The nanobody covers a surface of an HxlR-family DNA-binding transcriptional regulator that combines an arginine-rich helix, a neighbouring strand and a proline-rich loop.

Target sequence: MSPGHTDVTAQVTGAQVTDAQPVGADARVTAEGDPVIVCETPQDECGVRDVLDRLGDKWSVYVLVELTTGTLRFKELQRRIHGDVSQRMLTLTLRRLERDGLVQRTVHPTIPPQVEYELTAMGRSMSHLLRSLSEWSIAHRPAIADARRAYDASHPAS

Starting nanobody: QVQLQQSGGGLVQAGGSLRLSCAASGRLSDELVMGWFRQAPGKEREFVGGIEWLDGRTTYADSVRGRFTISRDDAKATVYLQMNSLKPEDTAVYYCATWDRGAGDGSDEGYVIWGQGTQVTVSS

Co-folded model of the target and the binder:
């Protein structure tokens, strides 16, 4: 466990992850002492990876972002995504988000039936994470550009 | 244009069952929903249930949930309505219909294609 612990034994609770130690379980930490976010075993379902797979699907991100503005009908949602998404792809995307509990689908029994979509509470929480990620990206874009320039200068293409 | 041909229907005692069929001409696109409406005498036509052609997802009106089941045969472009535990309140003309999943979102109203209707009568 890490330096900086004030410890009568190795196992006291405090403001830090108890390094103490470690500890009857396999705990992994980064060099900075933060917990590593991993599944415990290969057989465990790793919820973080599953969530990241959803975020890597651009249509899922666009749907979650647009639904932050409120309840939308199918064609309204499709038009806000600038019409690039097909009805088939949007349908599949909405189904996946609904299956994950991020989007709620409501059918109004008009003629023809009208279907509306909105974020669940969990979906709004996920959209908050997406906003935080976007803010991180915007804040670090200059540093990333600098790092790329430095790397490219020391690793020129043939 | 898609044309719908219905079959089935008739008279049944309360608690009984019927199955309605609706065959579509030609192959249905993935954007379509096929489904069922009903209209009792003196009442407005109301949604009963539908099945999305893309993935077979079904939706039912609350009044029939648990009693009616929609299924399909892709090869025959045919949808079935299995009606169980029938009540006198289910007496109506039943219409098969198809519409675009996005219909009714504003400017696209009126895309419903109707079958000819079939009478279902449930005696008490």
């Amino acid at each position: 466990m890490s330096p900086g612990h004030t410890d009568v034994t190795a196992q006291v609770t405090g403001a830090q992850v108890t390094d103490a130690q470690p500890v009857g379980a396999d705990a992994r930490v980064t060099a900075e002492g933060d917990p590593v976010i991993v599944c415990e075993t290969p057989q465990d379902e790793c919820g973080v990876r599953d969530v990241l797979d959803r975020l890597g699907d651009k249509w899922s991100v666009y749907v979650l972002v647009e639904l932050t503005t409120g309840t939308l009908r199918f064609k309204e949602l499709q038009r806000r995504i600038h019409g690039d998404v097909s009805q088939r792809m949007l349908t599949l995307t909405l189904r996946r988000l609904e299956r994950d509990g991020l989007v709620q689908r409501t059918v109004h029994p008009t003629i023809p039936p009208q279907v509306e979509y909105e974020l669940t509470a969990m979906g709004r929480s996920m959209s908050h994470l997406l906003r935080s990620l976007s803010e991180w990206s915007i804040a670090h874009r200059p540093a990333i550009a600098d790092a790329r320039r430095a790397y490219d200068a020391s690793h020129p293409a043939s | 244009q898609v044309q719908l041909q219905q079959s089935g229907g008739g008279l049944v005692q309360a608690g009984g069952s019927l199955r309605l069929s609706c065959a579509a001409s030609g192959r249905l696109s993935d954007e379509l929903v096929m489904g069922w409406f009903r209209q009792a005498p003196g009442k407005e036509r109301e949604f009963v249930g539908g099945i999305e052609w893309l993935d077979g997802r079904t939706t039912y009106a609350d009044s029939v949930r648990g009693r009616f089941t929609i299924s399909r045969d892709d090869a025959k472009a045919t949808v079935y309505l299995q009606m169980n535990s029938l009540k006198p309140e289910d007496t109506a003309v039943y219409y098969c219909a198809t519409w675009d999943r996005g219909a009714g979102d504003g400017s696209d109203e009126g895309y419903v294609i109707w079958g000819q209707g079939t009478q279902v009568t449930v005696s008490s």

Numbering is sequential along each chain and follows no antibody scheme. The binder's CDR1 and CDR2 face the helix carrying target R88 and R95, while its framework and part of CDR3 cover target P109 to P113. All structures and effects described here come from computation, not experiment. Each mutant is compared with the parent, the best design at that point, and all mutations are in the binder.

## Mutant 1: R57W and G104F

In CDR2, R57 forms a salt bridge with target E98 and lies against the like-charged target R105. G104 in CDR3 grazes target R73, P112 and Q114. Replacing both with aromatics is predicted to be highly damaging. W57 rests on target R95 without engaging E98. F104 meets target Q114 and makes a backbone hydrogen bond to R73, but binder D105 loses its bond to the target K75 backbone. The lost polar contacts may outweigh the added packing.

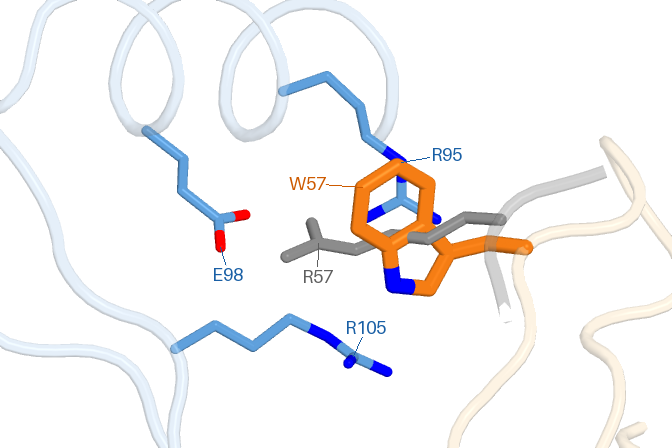
R57W beside target R95, E98 and R105, with the old side chain gray, the new one orange and target residues blue. The close-ups each come from a single predicted structure, whose polar contacts are dashed; only those that persist from model to model count as bonds in the text.

## Mutant 2: T59V and D108N

T59 in CDR2 hydrogen-bonds to target R105 and touches V107, while D108 in CDR3 only brushes target K75. The mutant is expected to be a much weaker binder. V59 still reaches V107, and N108 remains peripheral. Valine has threonine's shape without its hydroxyl, so the missing hydrogen bond is a likely cause, although losing a negative charge near K75 could contribute.

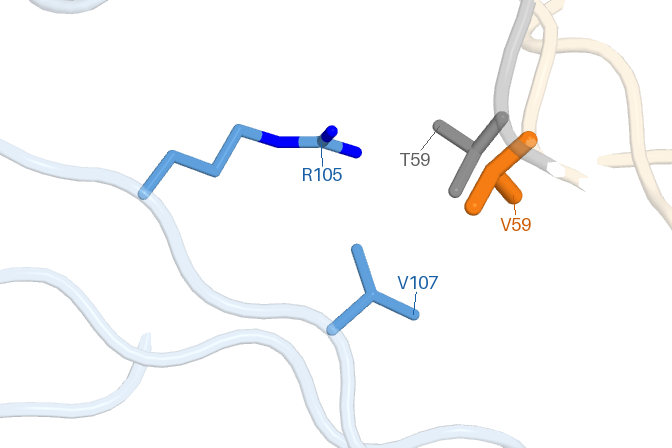
T59V with target R105 and V107.

## Mutant 3: L54Q and G104L

L54 in CDR2 sits against target R88, T91 and L92 on the helix, and G104 makes only glancing contacts. Together, the mutations are expected to reduce affinity sharply. No reliable binding pose emerges. Glutamine may suit leucine's partly nonpolar seat poorly, but the two effects cannot be separated.

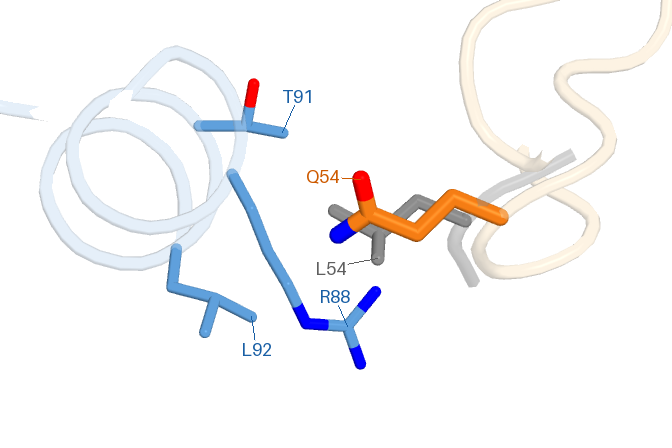
L54Q with target R88, T91 and L92.

## Mutant 4: D55H and A103S

D55 in CDR2 pairs with target R95, and A103 in CDR3 rests on target P112. This mutant is a poorer predicted binder. It adopts a different pose, in which neither new residue contacts the target consistently. Removing an acid beside an arginine and making a proline contact more polar could each loosen the original arrangement.

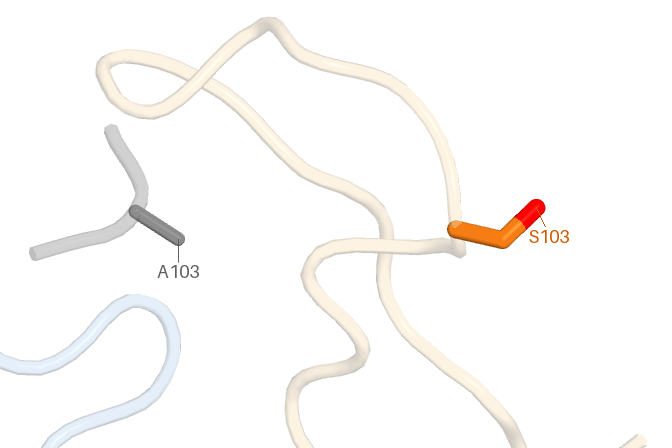
A103S, with the parent superposed on the mutant's pose and no target residue near enough to draw.

## Mutant 5: E31L and L54E

E31 in CDR1 lies against target Q87, and L54 against the same helix. The pair of mutations is predicted to be severely damaging. The binder cannot be placed with confidence. Despite the nearby target R88, a carboxylate may be a poor substitute for leucine's packing on T91 and L92, though E31L could share responsibility.

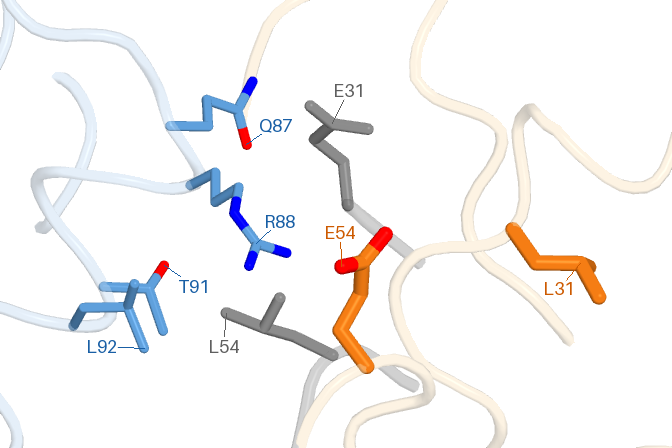
L54E and E31L with target Q87, R88, T91 and L92, the mutant superposed on the parent's pose.

## Mutant 6: R101L and V112E

In CDR3, R101 lies along target F74 and T91 and hydrogen-bonds to the threonine, while V112 touches target P112. A weaker binder is expected. L101 keeps the F74 contact but loses T91, probably because leucine is shorter and has no side-chain donor. E112 still meets the proline, but places a charge against a nonpolar ring.

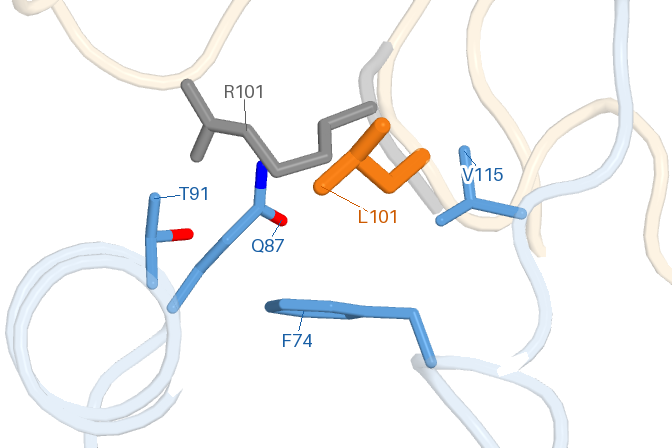
R101L with target F74, Q87, T91 and V115.

## Mutant 7: D100E and V112Y

D100 in CDR3 skims target K75 and Q87, and V112 rests on target P112. Enlarging both is expected to reduce affinity greatly. The model yields no dependable pose, so contacts cannot explain the result. Larger side chains might disturb the shape of CDR3.

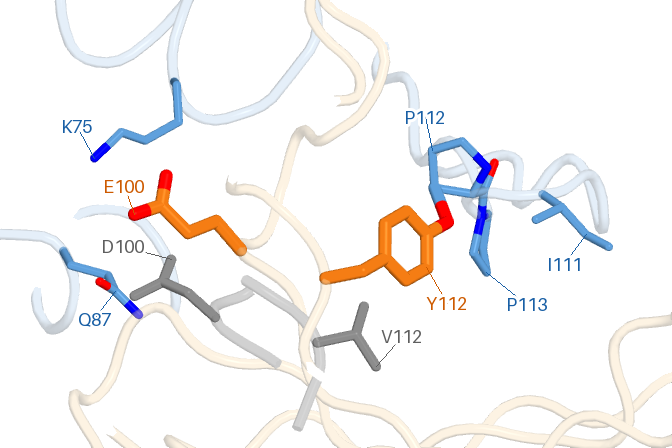
V112Y and D100E with target K75, Q87, I111, P112 and P113.

## Mutant 8: D100N and V112N

Here the lightly contacting D100 and the proline-facing V112 both become asparagine. The result is a far poorer predicted binder. Its placement is uncertain. Size changes little, so the lost charge at 100 or the added polarity at 112 may matter.

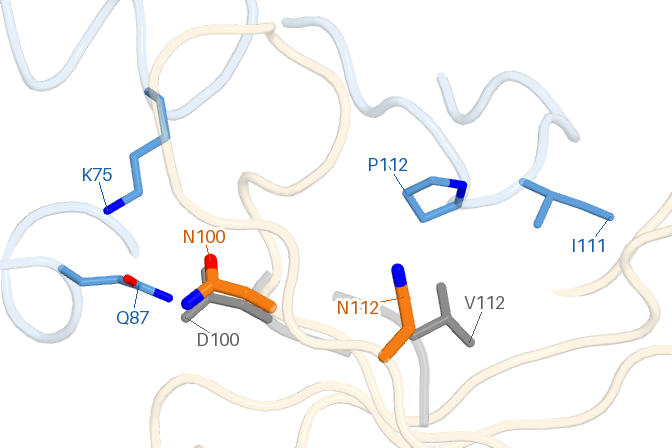
D100N and V112N with target K75, Q87, I111 and P112.

## Mutant 9: R57N and W99L

R57 contacts target E98 and R105, and W99 in CDR3 covers target P112 and P113. Shortening both is predicted to be very damaging. No convincing complex forms in the model. Asparagine may be too short to reach E98, and leucine lacks the broad aromatic face that suits proline rings.

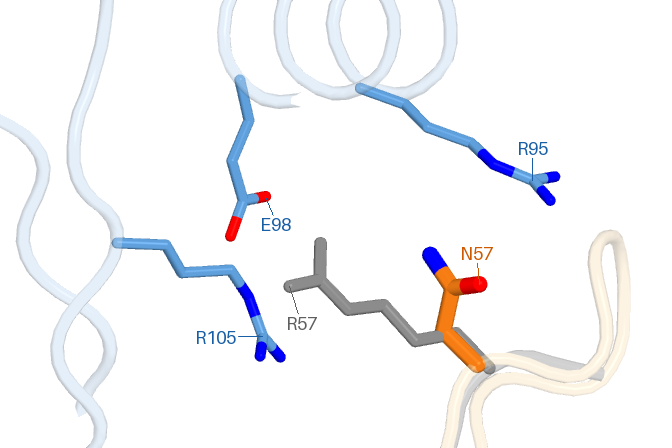
R57N with target R95, E98 and R105, the mutant superposed on the parent's pose.

## Mutant 10: E31S and R57Y

E31 touches target Q87, while R57 pairs with target E98 close to the positive R105. These mutations are expected to enhance affinity, and both are carried into a new parent. S31 scarcely reaches Q87. Y57 lies against target R95 and R105 and hydrogen-bonds to E98. Tyrosine plausibly removes charge repulsion while keeping a polar link that tryptophan did not make, although its effect is not isolated from E31S.

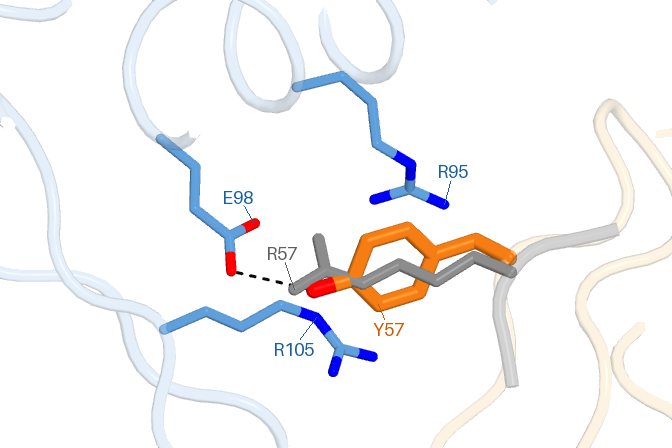
R57Y with target R95, E98 and R105.

## Mutant 11: G104W and V112F

In the new parent, the G104 backbone hydrogen-bonds to target R73 and Q114, and V112 still touches target P112. This doubly aromatic mutant is expected to be a weaker binder. W104 meets target P113 and V115, bonding to the latter backbone to backbone, and F112 stays on P112. Despite some added packing elsewhere, binder W99 leaves target P112, and binder D105 loses target R73 and its bond to K75. The bulk appears to displace CDR3.

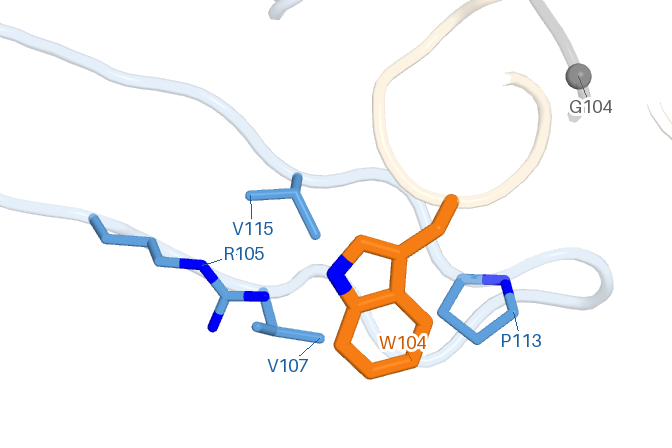
G104W with target R105, V107, P113 and V115, the parent superposed on the mutant's pose.

## Mutant 12: Y57R and G104T

Y57 contacts target R95, E98 and R105, and G104 bonds to target R73 and Q114. The mutations are predicted to be strongly damaging. R57 regains the E98 salt bridge but sits near both target arginines, and binder E52 loses the salt bridge to R95 that it makes in the parent. T104 touches Q114 without glycine's hydrogen bonds, while binder A103 and D105 also lose contacts. Repulsion and a shifted CDR3 may both contribute.

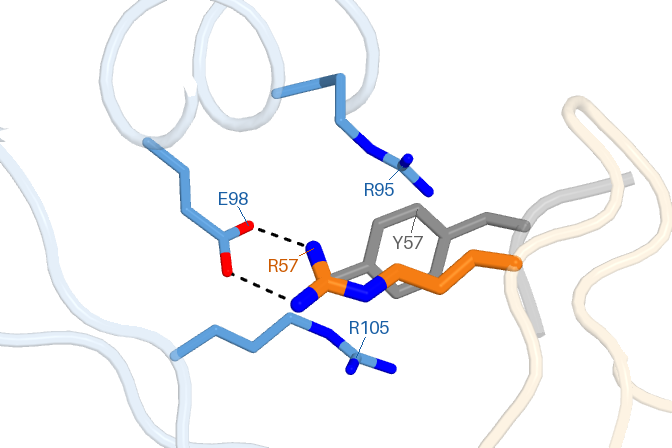
Y57R with target R95, E98 and R105.

## Mutant 13: L54D and R101V

L54 rests on target R88 and T91, and R101 on target F74 and T91. A much weaker binder is expected from this combination. No trustworthy pose is found. Both mutations shorten side chains that meet T91, which may leave the helix poorly held.

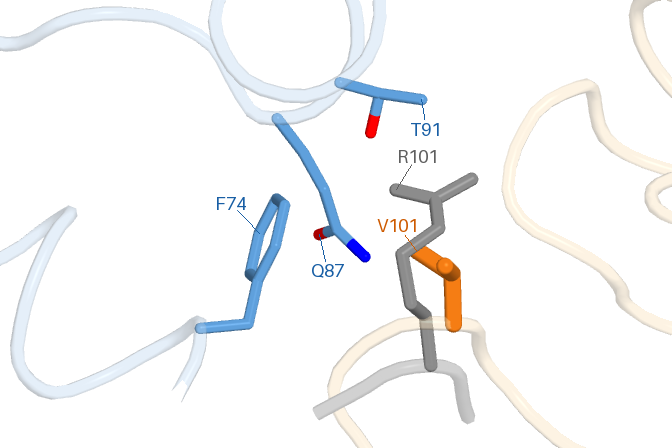
R101V with target F74, Q87 and T91.

## Mutant 14: Y57R and D105S

Y57 lies against target R95 and R105. Binder D105 in CDR3 touches target R73 and K75 and hydrogen-bonds to the K75 backbone. The mutant is a poorer predicted binder. R57 again pairs with target E98 amid like charges, binder E52 parts from target R95, and binder R101 loses its packing on target T91. S105 touches target R73 and E76 but not K75. Both mutations make the binder more positive, which probably suits this basic surface poorly.

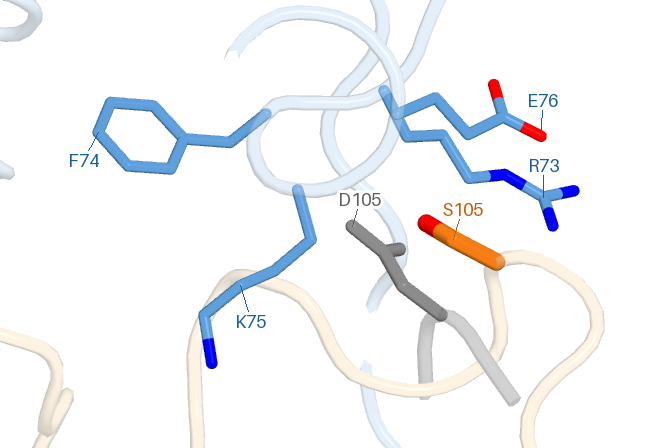
D105S with target R73, F74, K75 and E76.

## Mutant 15: E52D and G104D

E52 in CDR2 forms salt bridges with target R95 and R105, and the G104 backbone bonds to target R73 and Q114. The pair is predicted to be advantageous, and both mutations are retained. D52 keeps only the R95 bridge, and D104 only the backbone bond to R73. Binder A103 leaves target P112, and binder D105 loses its K75 bond. These contacts do not explain the gain, though extra negative charge near target R73 and K75 may help.

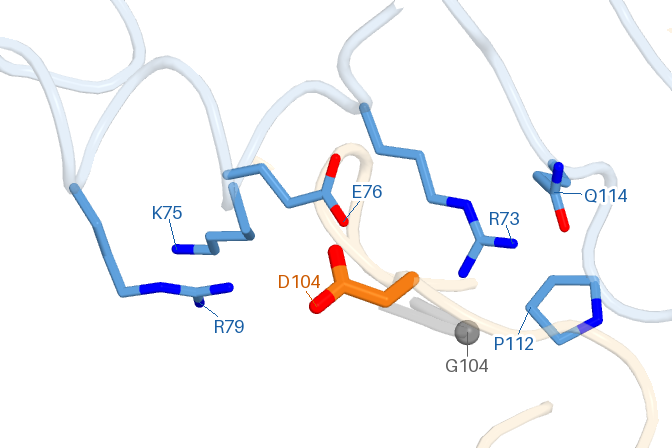
G104D with target R73, K75, E76, R79, P112 and Q114.

## The resulting design

Mutant 15 is the best design overall, carrying E31S, E52D, R57Y and G104D. It is a far better predicted binder than the starting nanobody, with moderate confidence in the modelled interface.

Final sequence: QVQLQQSGGGLVQAGGSLRLSCAASGRLSDSLVMGWFRQAPGKEREFVGGIDWLDGYTTYADSVRGRFTISRDDAKATVYLQMNSLKPEDTAVYYCATWDRGADDGSDEGYVIWGQGTQVTVSS

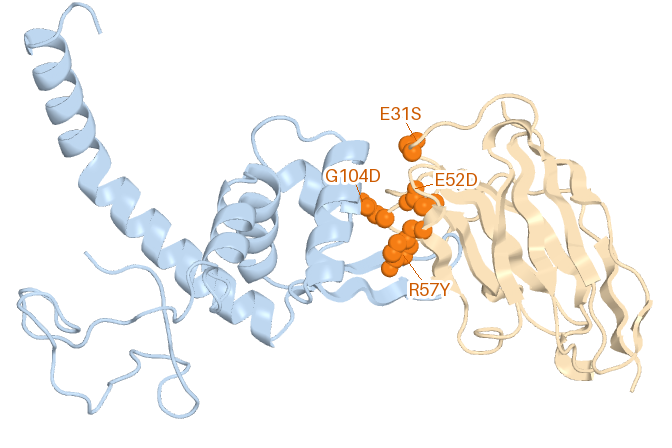
The final complex, with the target pale blue, the binder pale orange and side chains that differ from the start as orange spheres.

## What the target wants

On the basic helix, the predictions favor acids at binder positions 30, 52 and 55, facing target R88 and R95, with leucine at 54 against T91 and L92. They favor tyrosine at binder position 57, bonded to target E98, and a hydroxyl at 59 for target R105. Binder R101 supplies the reach and hydrogen bonding to span target F74, Q87 and T91.

The proline-rich loop is covered by binder W99 and V112, with framework F37, R45, F47 and W114, a largely nonpolar set. The framework residues and D30 were never varied, and paired mutations make every single-position preference an inference.

The predictions disfavor polar replacements for binder L54, shorter side chains at 99 and 101, larger or polar ones at 112, and a return to positive charge at 57. At 104 they favor aspartate over bulky or branched neutral residues, and across the binder they favor keeping the acids near the target's arginines and lysine.